# Shaping a minibinder against acyl-homoserine-lactone synthase

A tryptophan on a loop is the landmark of this site on acyl-homoserine-lactone synthase, a bacterial enzyme that makes quorum-sensing signals. A 78-residue minibinder meets the site with two helices and a C-terminal loop. Every structure and binding effect here is a model prediction, and none comes from experiment.

Target sequence: MNYDIKIFTPAHIDRGDLRAMFKLRYSVFHERLGWDVKSQDGMERDEFDDLPEVAYVLAKHPNGSVDACWRLLPTTGAYMLRDSFPELLHGQPAPHSDDCWELSRFAVATDRVGTANATFGDMPMALMRQSAQFALENNISRYVTVTTPVMERMLRHQGLHVHRMGPSIRIGVASAVALIVEIDHITLSAIGSQAAH

Starting binder: MPPLFELTVYLDQFDEENRELIREVAEELERVTKGRVRIRLIEDSSRERLSDEDQNRVMSALFQLYVYYVYFAGFRRR

All mutations are in the binder, and target residues are labelled as such. Each design is compared with the parent sequence, the best one so far. Mutations come in pairs, so each outcome belongs to the pair.

## 1. Y68A+G74P

Q: Is Y68A+G74P tolerated without loss of predicted affinity?

A: Yes, and predicted affinity even improves. In helix 2, Y68 lies against target V108 and T110 and makes a backbone hydrogen bond to target R32. The small A68 meets target F120 instead. In the loop, G74 has no lasting contact, whereas P74 rests on target W35. Proline may help by stiffening the loop while offering that tryptophan a nonpolar surface. This design becomes the parent sequence.

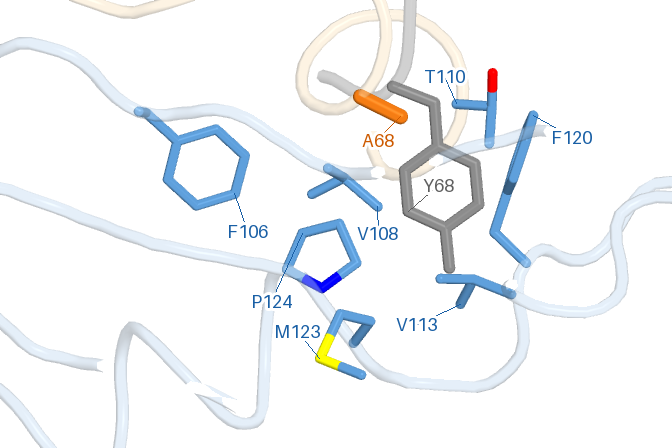
Y68A near target V108, T110 and F120, with the old side chain gray, the new one orange and target residues blue. The close-ups each come from a single predicted structure, whose polar contacts are dashed; the text goes by what most predictions agree on, which may be fewer bonds.

## 2. L21Y+K34Q

Q: Is any binding benefit predicted from L21Y+K34Q?

A: None. It is a large predicted liability. L21 in helix 1 sits against target R153, M154 and H157, while loop residue K34 only grazes the target. Tyrosine may be too bulky for the leucine's place, but the mutant cannot be placed reliably, so the cause is uncertain.

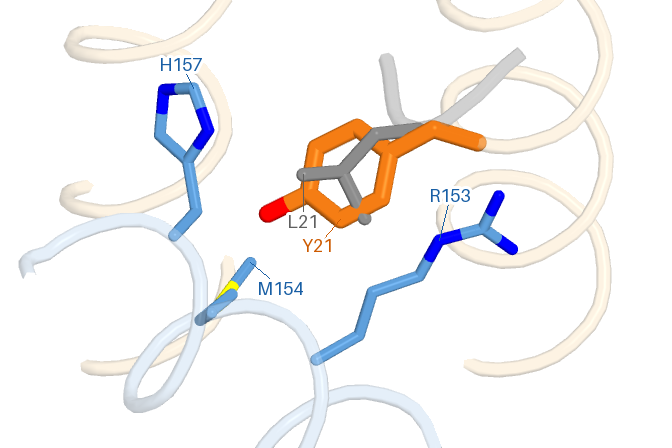
L21Y beside target R153, M154 and H157.

## 3. P74M+R76L

Q: Does the model sort P74M+R76L as a stronger binder, a weaker binder or no change?

A: A weaker binder, as modelled. The pose shifts, and M74 lies along target V146, T147 and T148, away from the proline's partner, target W35. L76 finds target F29 and W35 but cannot keep the arginine's salt bridge to target E44. The new nonpolar contacts apparently do not repay what is given up.

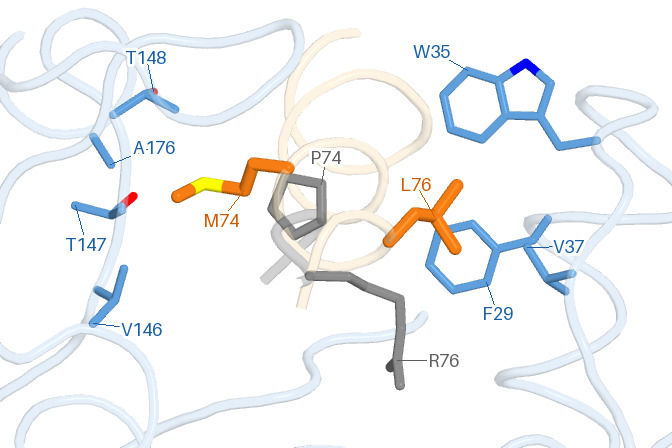
P74M+R76L among target F29, W35, V37 and V146, with the old binder laid onto the new pose.

## 4. A68R+F72L

Q: What is the predicted net effect when the parent sequence takes on A68R+F72L?

A: A net loss in predicted binding. R68 trades target F120 for T110. Loop residue F72 sits among target W70, F106, T145 and M151; L72 keeps only F106 of these and adds target V28. Leucine probably fills this largely hydrophobic pocket less well than a phenyl ring.

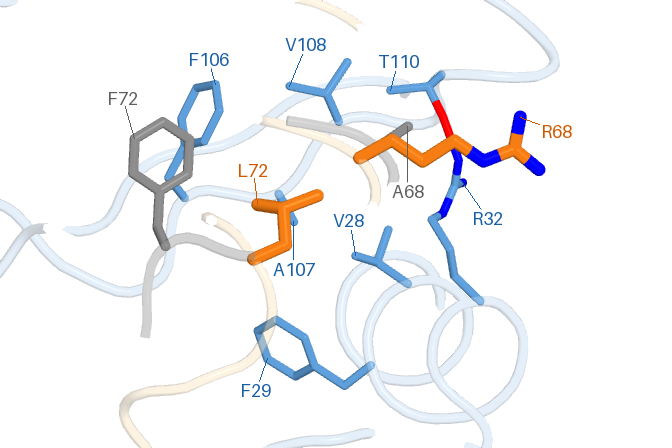
A68R+F72L near target V28, F106 and T110, with the old binder laid onto the new pose.

## 5. V32W+Y66W

Q: Weaker or stronger in the model: the binder with V32W+Y66W?

A: Much weaker, by prediction. V32 in helix 1 just brushes target L33, while Y66 in helix 2 covers target V150 and M151 and hydrogen-bonds to target T148. Two tryptophans may crowd the interface, though the mutant has no dependable pose in which to check.

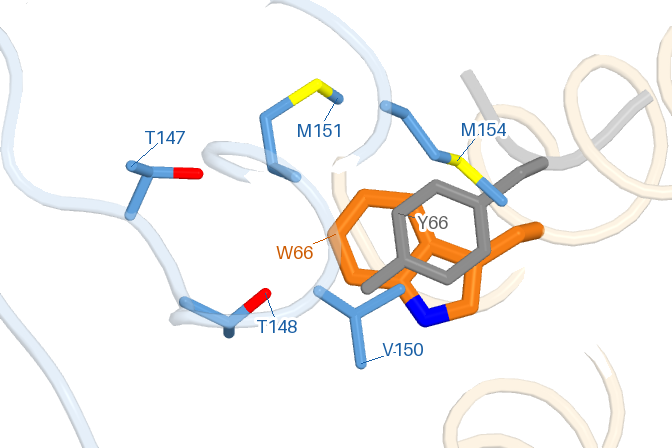
Y66W beside target T148, V150 and M151.

## 6. Y71G+F75P

Q: Does predicted affinity survive Y71G+F75P?

A: Yes, and it is predicted to improve greatly. G71 gives up the tyrosine's contacts with target F29 and F106. P75 keeps target I171, A174, S175 and A176, only part of what F75 covers. Elsewhere, binder S60 gains a hydrogen bond to target Q158, A68 gains a backbone one to target R32, and Y66 loses its bond to target T148.

Shedding two rings may let the loop settle, with glycine allowing a turn and consecutive prolines holding its shape. Binder F72 now also reaches target M128 and L155. This design becomes the parent sequence.

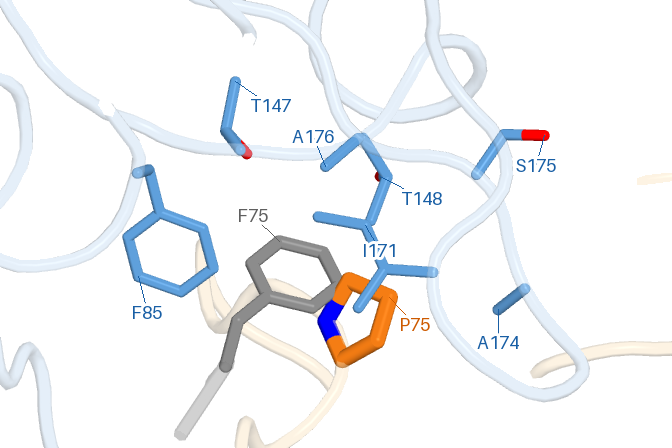
F75P beside target I171, A174, S175 and A176.

## 7. Y69Q+R76F

Q: Does Y69Q+R76F bring any predicted binding benefit?

A: None. It is a predicted liability. Q69 in helix 2 keeps the tyrosine's partners, target T110 and F120, and adds a backbone hydrogen bond to target R32. F76 spreads from target W35 to F85 and the strands around V146 and A176. However, binder F72, A73 and P74 each lose a contact, suggesting that the loop is displaced.

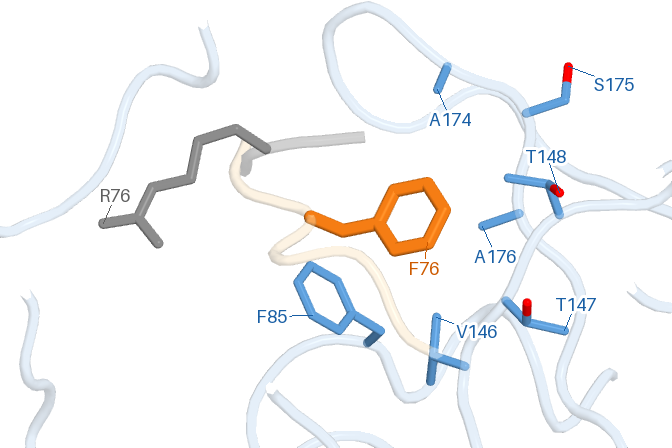
R76F among target F85, V146, T147 and A176.

## 8. E24I+L62N

Q: Which predicted bin fits E24I+L62N: stronger binder, weaker binder or no change?

A: A much weaker predicted binder. In helix 1, I24 still touches target V150 but lacks the glutamate's salt bridge to target R153. Position 62 only skims target M154 either way. The lost charge pair may matter, and asparagine, a poor helix former, may also unsettle helix 2.

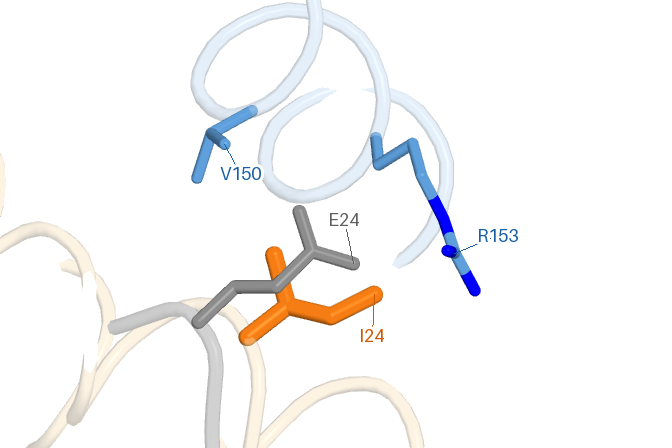
E24I beside target V150 and R153.

## 9. L21M+F72I

Q: What net effect on binding is expected from L21M+F72I?

A: An expected net loss. M21 keeps target M154 and H157 but leaves R153. I72 retains target W70, F106 and M151 while losing M128, T147 and L155, and its backbone bonds to target R105 and F106 instead of T147. The branched side chain seems unable to span the pocket as phenylalanine does.

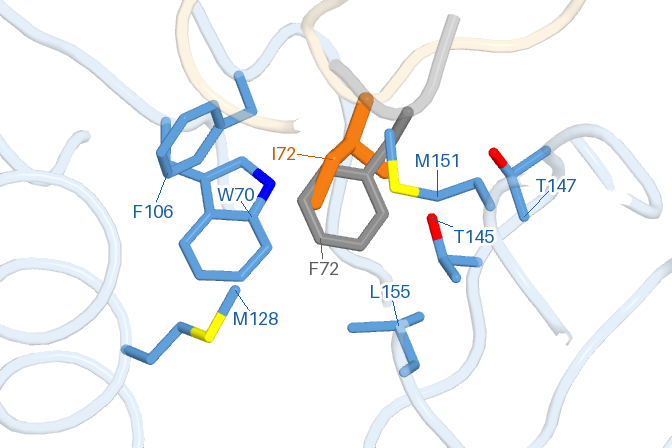
F72I among target W70, F106, M128, M151 and L155.

## 10. M59R+A73V

Q: Is the binder with M59R+A73V modelled as weaker or stronger?

A: Much weaker, in the model. R59 in helix 2 touches target H157 as methionine does, but binder N18 loses its hydrogen bond to that histidine, and binder E17 gains one. In the loop, A73 faces target F29, whereas V73 moves to target V146, T147, T148 and A176. That move may explain why binder F72 loses target M128 and L155.

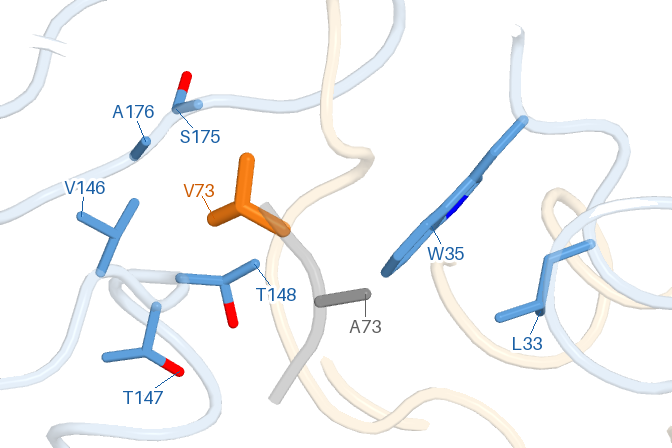
A73V near target V146, T147, T148 and A176.

## 11. K34R+A73G

Q: Is K34R+A73G tolerated with no drop in computed affinity?

A: No, computed affinity is lost. Unlike the unengaged lysine, R34 hydrogen-bonds to the backbone of target E31 and R32. G73 only grazes target F29, and binder F72 loses target M128 and its backbone bond to T147. Since both valine and glycine accompany a reseated F72, alanine may be the size that best positions its neighbor.

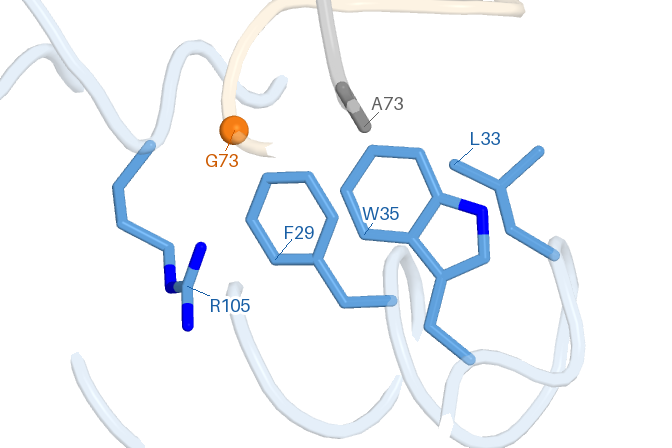
A73G near target F29, L33, W35 and R105.

## 12. R76F+R77K

Q: Any predicted benefit from R76F+R77K?

A: None. The model finds it a liability. F76 leaves target W35 for F85 and the strands around V146 and A176. R77 lies on target F85, hydrogen-bonds to the backbone of target S84 and pairs with target E87; K77 swaps all this for a salt bridge to target D36. Lysine keeps the charge but lacks arginine's flat, hydrogen-bonding head, which may suit this spot.

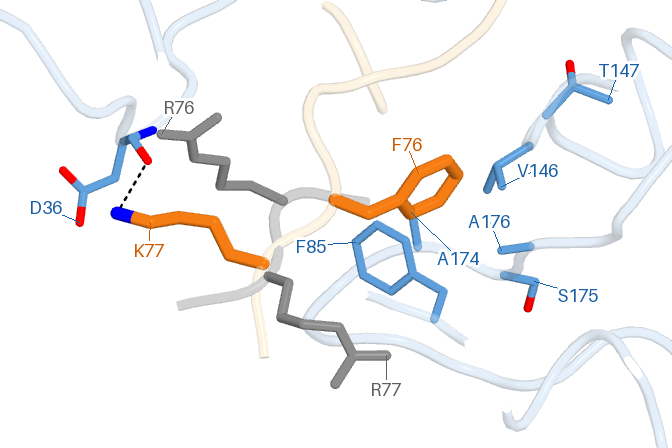
R76F+R77K near target D36, F85, V146 and A176.

## 13. Y66F+R76A

Q: Is Y66F+R76A predicted to give a stronger binder, a weaker binder or no change?

A: A weaker predicted binder. F66 covers target V150 and M151 just as tyrosine does, and the hydroxyl has no hydrogen bond to lose in this parent sequence. A76 loses target W35, and binder P75 slips off target I171, A174 and S175. The long arginine may help hold this end of the loop in place.

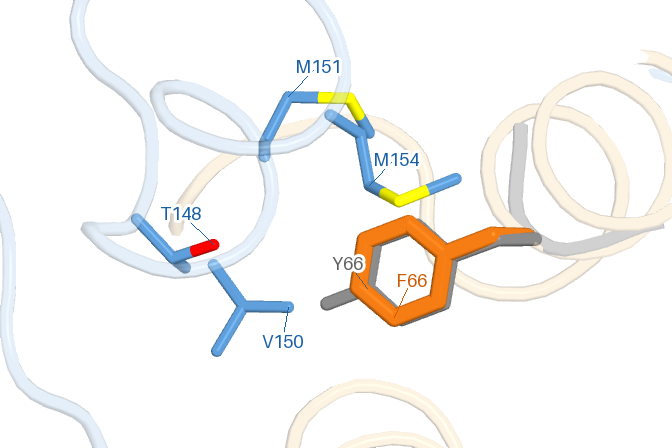
Y66F beside target T148, V150, M151 and M154.

## 14. F72Y+A73V

Q: What is the computed net effect of altering the parent sequence with F72Y+A73V?

A: A large net loss in computed binding. Y72 keeps target F106 and T147 but exchanges W70, M128, M151 and L155 for the polar S104 and T145. V73 leaves target F29 for F85 and V146. The added hydroxyl probably suits the hydrophobic pocket poorly, though A73V also appears in the large loss of design 10.

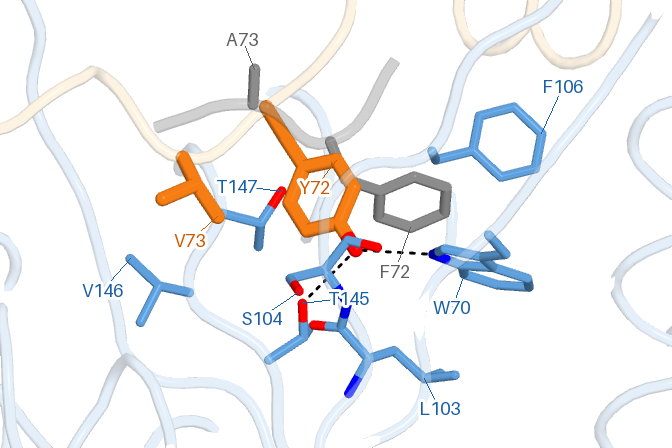
F72Y+A73V among target W70, S104, F106, T145 and V146.

## 15. Q64I+L65V

Q: Weaker or stronger, by prediction: the binder with Q64I+L65V?

A: Weaker, by prediction. In helix 2, I64 adds target F120 and P124 to the glutamine's contact with target M125, and V65 stays on F120. These local contacts do not explain the loss. Two beta-branched residues may strain the helix, and further along, binder F72 and P75 both lose contacts.

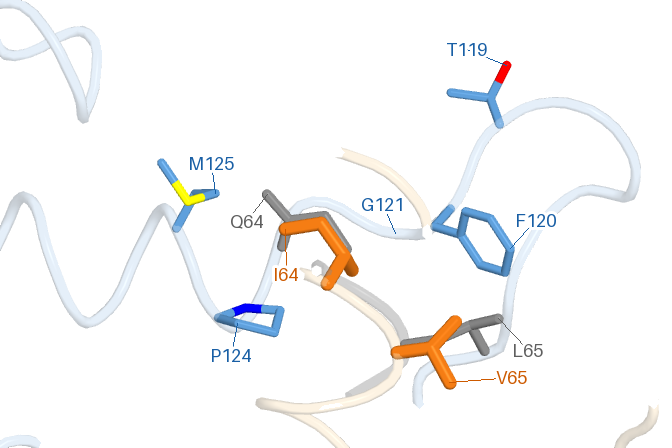
Q64I+L65V beside target F120, P124 and M125.

## 16. M59L+Y66T

Q: Is M59L+Y66T tolerated without loss of modelled affinity?

A: No, modelled affinity falls sharply. L59 stays on target H157, while T66 keeps target M151 and trades V150 for M154. The hydrogen bonds from binder N18 to target H157 and binder S60 to target Q158 disappear, although new ones form near the loop. Replacing a ring with small threonine may change how the helices sit.

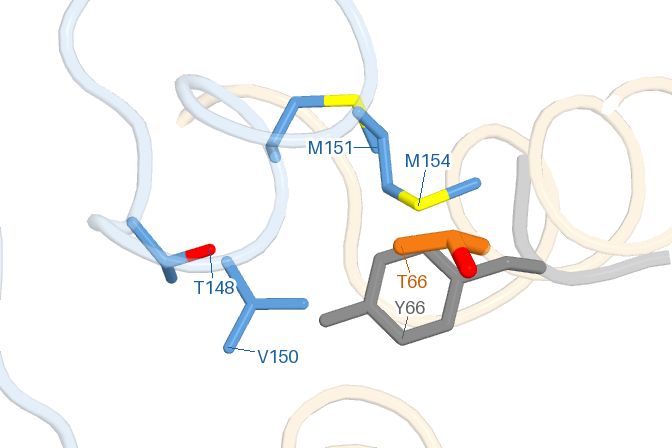
Y66T beside target V150, M151 and M154.

## 17. F72L+P75S

Q: Is any binding benefit expected from F72L+P75S?

A: None. It is a large predicted liability. L72 keeps its backbone bond to target T147 and its contacts with W70, F106 and M151, but falls short of M128 and L155. S75 abandons the target patch of I171, A174, S175 and A176 for W35 and the backbone of D36. The loop probably loses both pocket filling and rigidity.

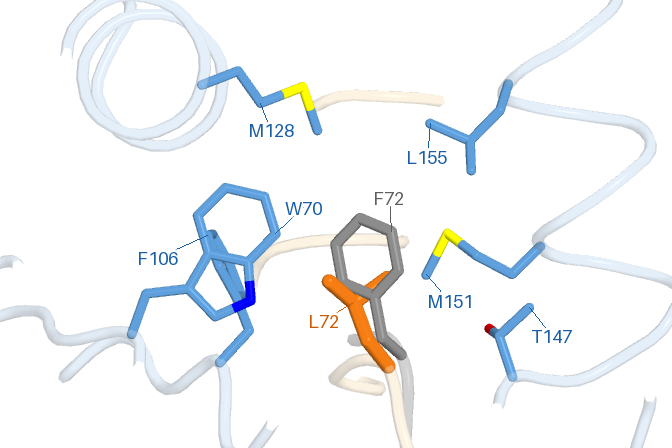
F72L among target W70, F106, M128, M151 and L155.

## The best design

Design 6 is the best overall. It carries Y68A+Y71G+G74P+F75P and is predicted to bind far better than the starting binder, with a confidently modelled interface.

Final binder: MPPLFELTVYLDQFDEENRELIREVAEELERVTKGRVRIRLIEDSSRERLSDEDQNRVMSALFQLYVAYVGFAPPRRR

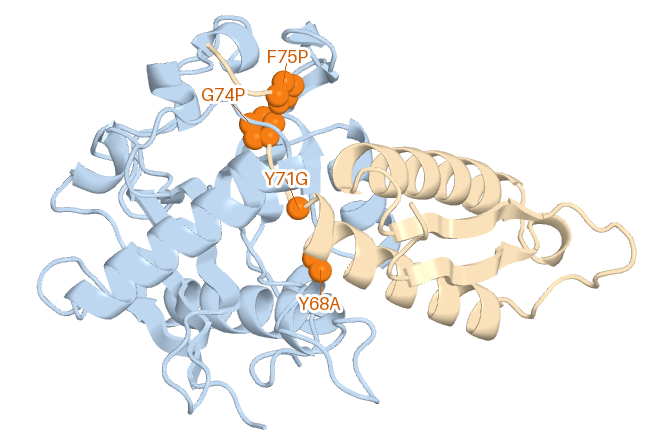
The whole final complex, with the target pale blue, the binder pale orange and the side chains that differ from the start as orange spheres.

## What this target wants

The predictions favor a compact loop that seats binder F72 among target W70, F106, M128, M151 and L155. Around that phenylalanine they favor small residues at 68, 71 and 73, and prolines at 74 and 75 against target F85, V146 and the patch from I171 to A176. Arginines finish the loop, with R76 on target W35 and R77 paired with target E87.

On the helices, the favored design has nonpolar or aromatic side chains at 21, 63, 66 and 67 against the target's methionine-rich surface, and L65 and Y69 on target F120. Its polar anchors are N18 to target H157, E24 to target R153 and S60 to target Q158.

With the caution that no mutation is tested alone, the predictions argue against leucine, isoleucine or tyrosine at 72, valine or glycine at 73, nonpolar replacements at 76 and extra bulk at 21, 32 or 66. They give little reward for new contacts that come with a displaced loop.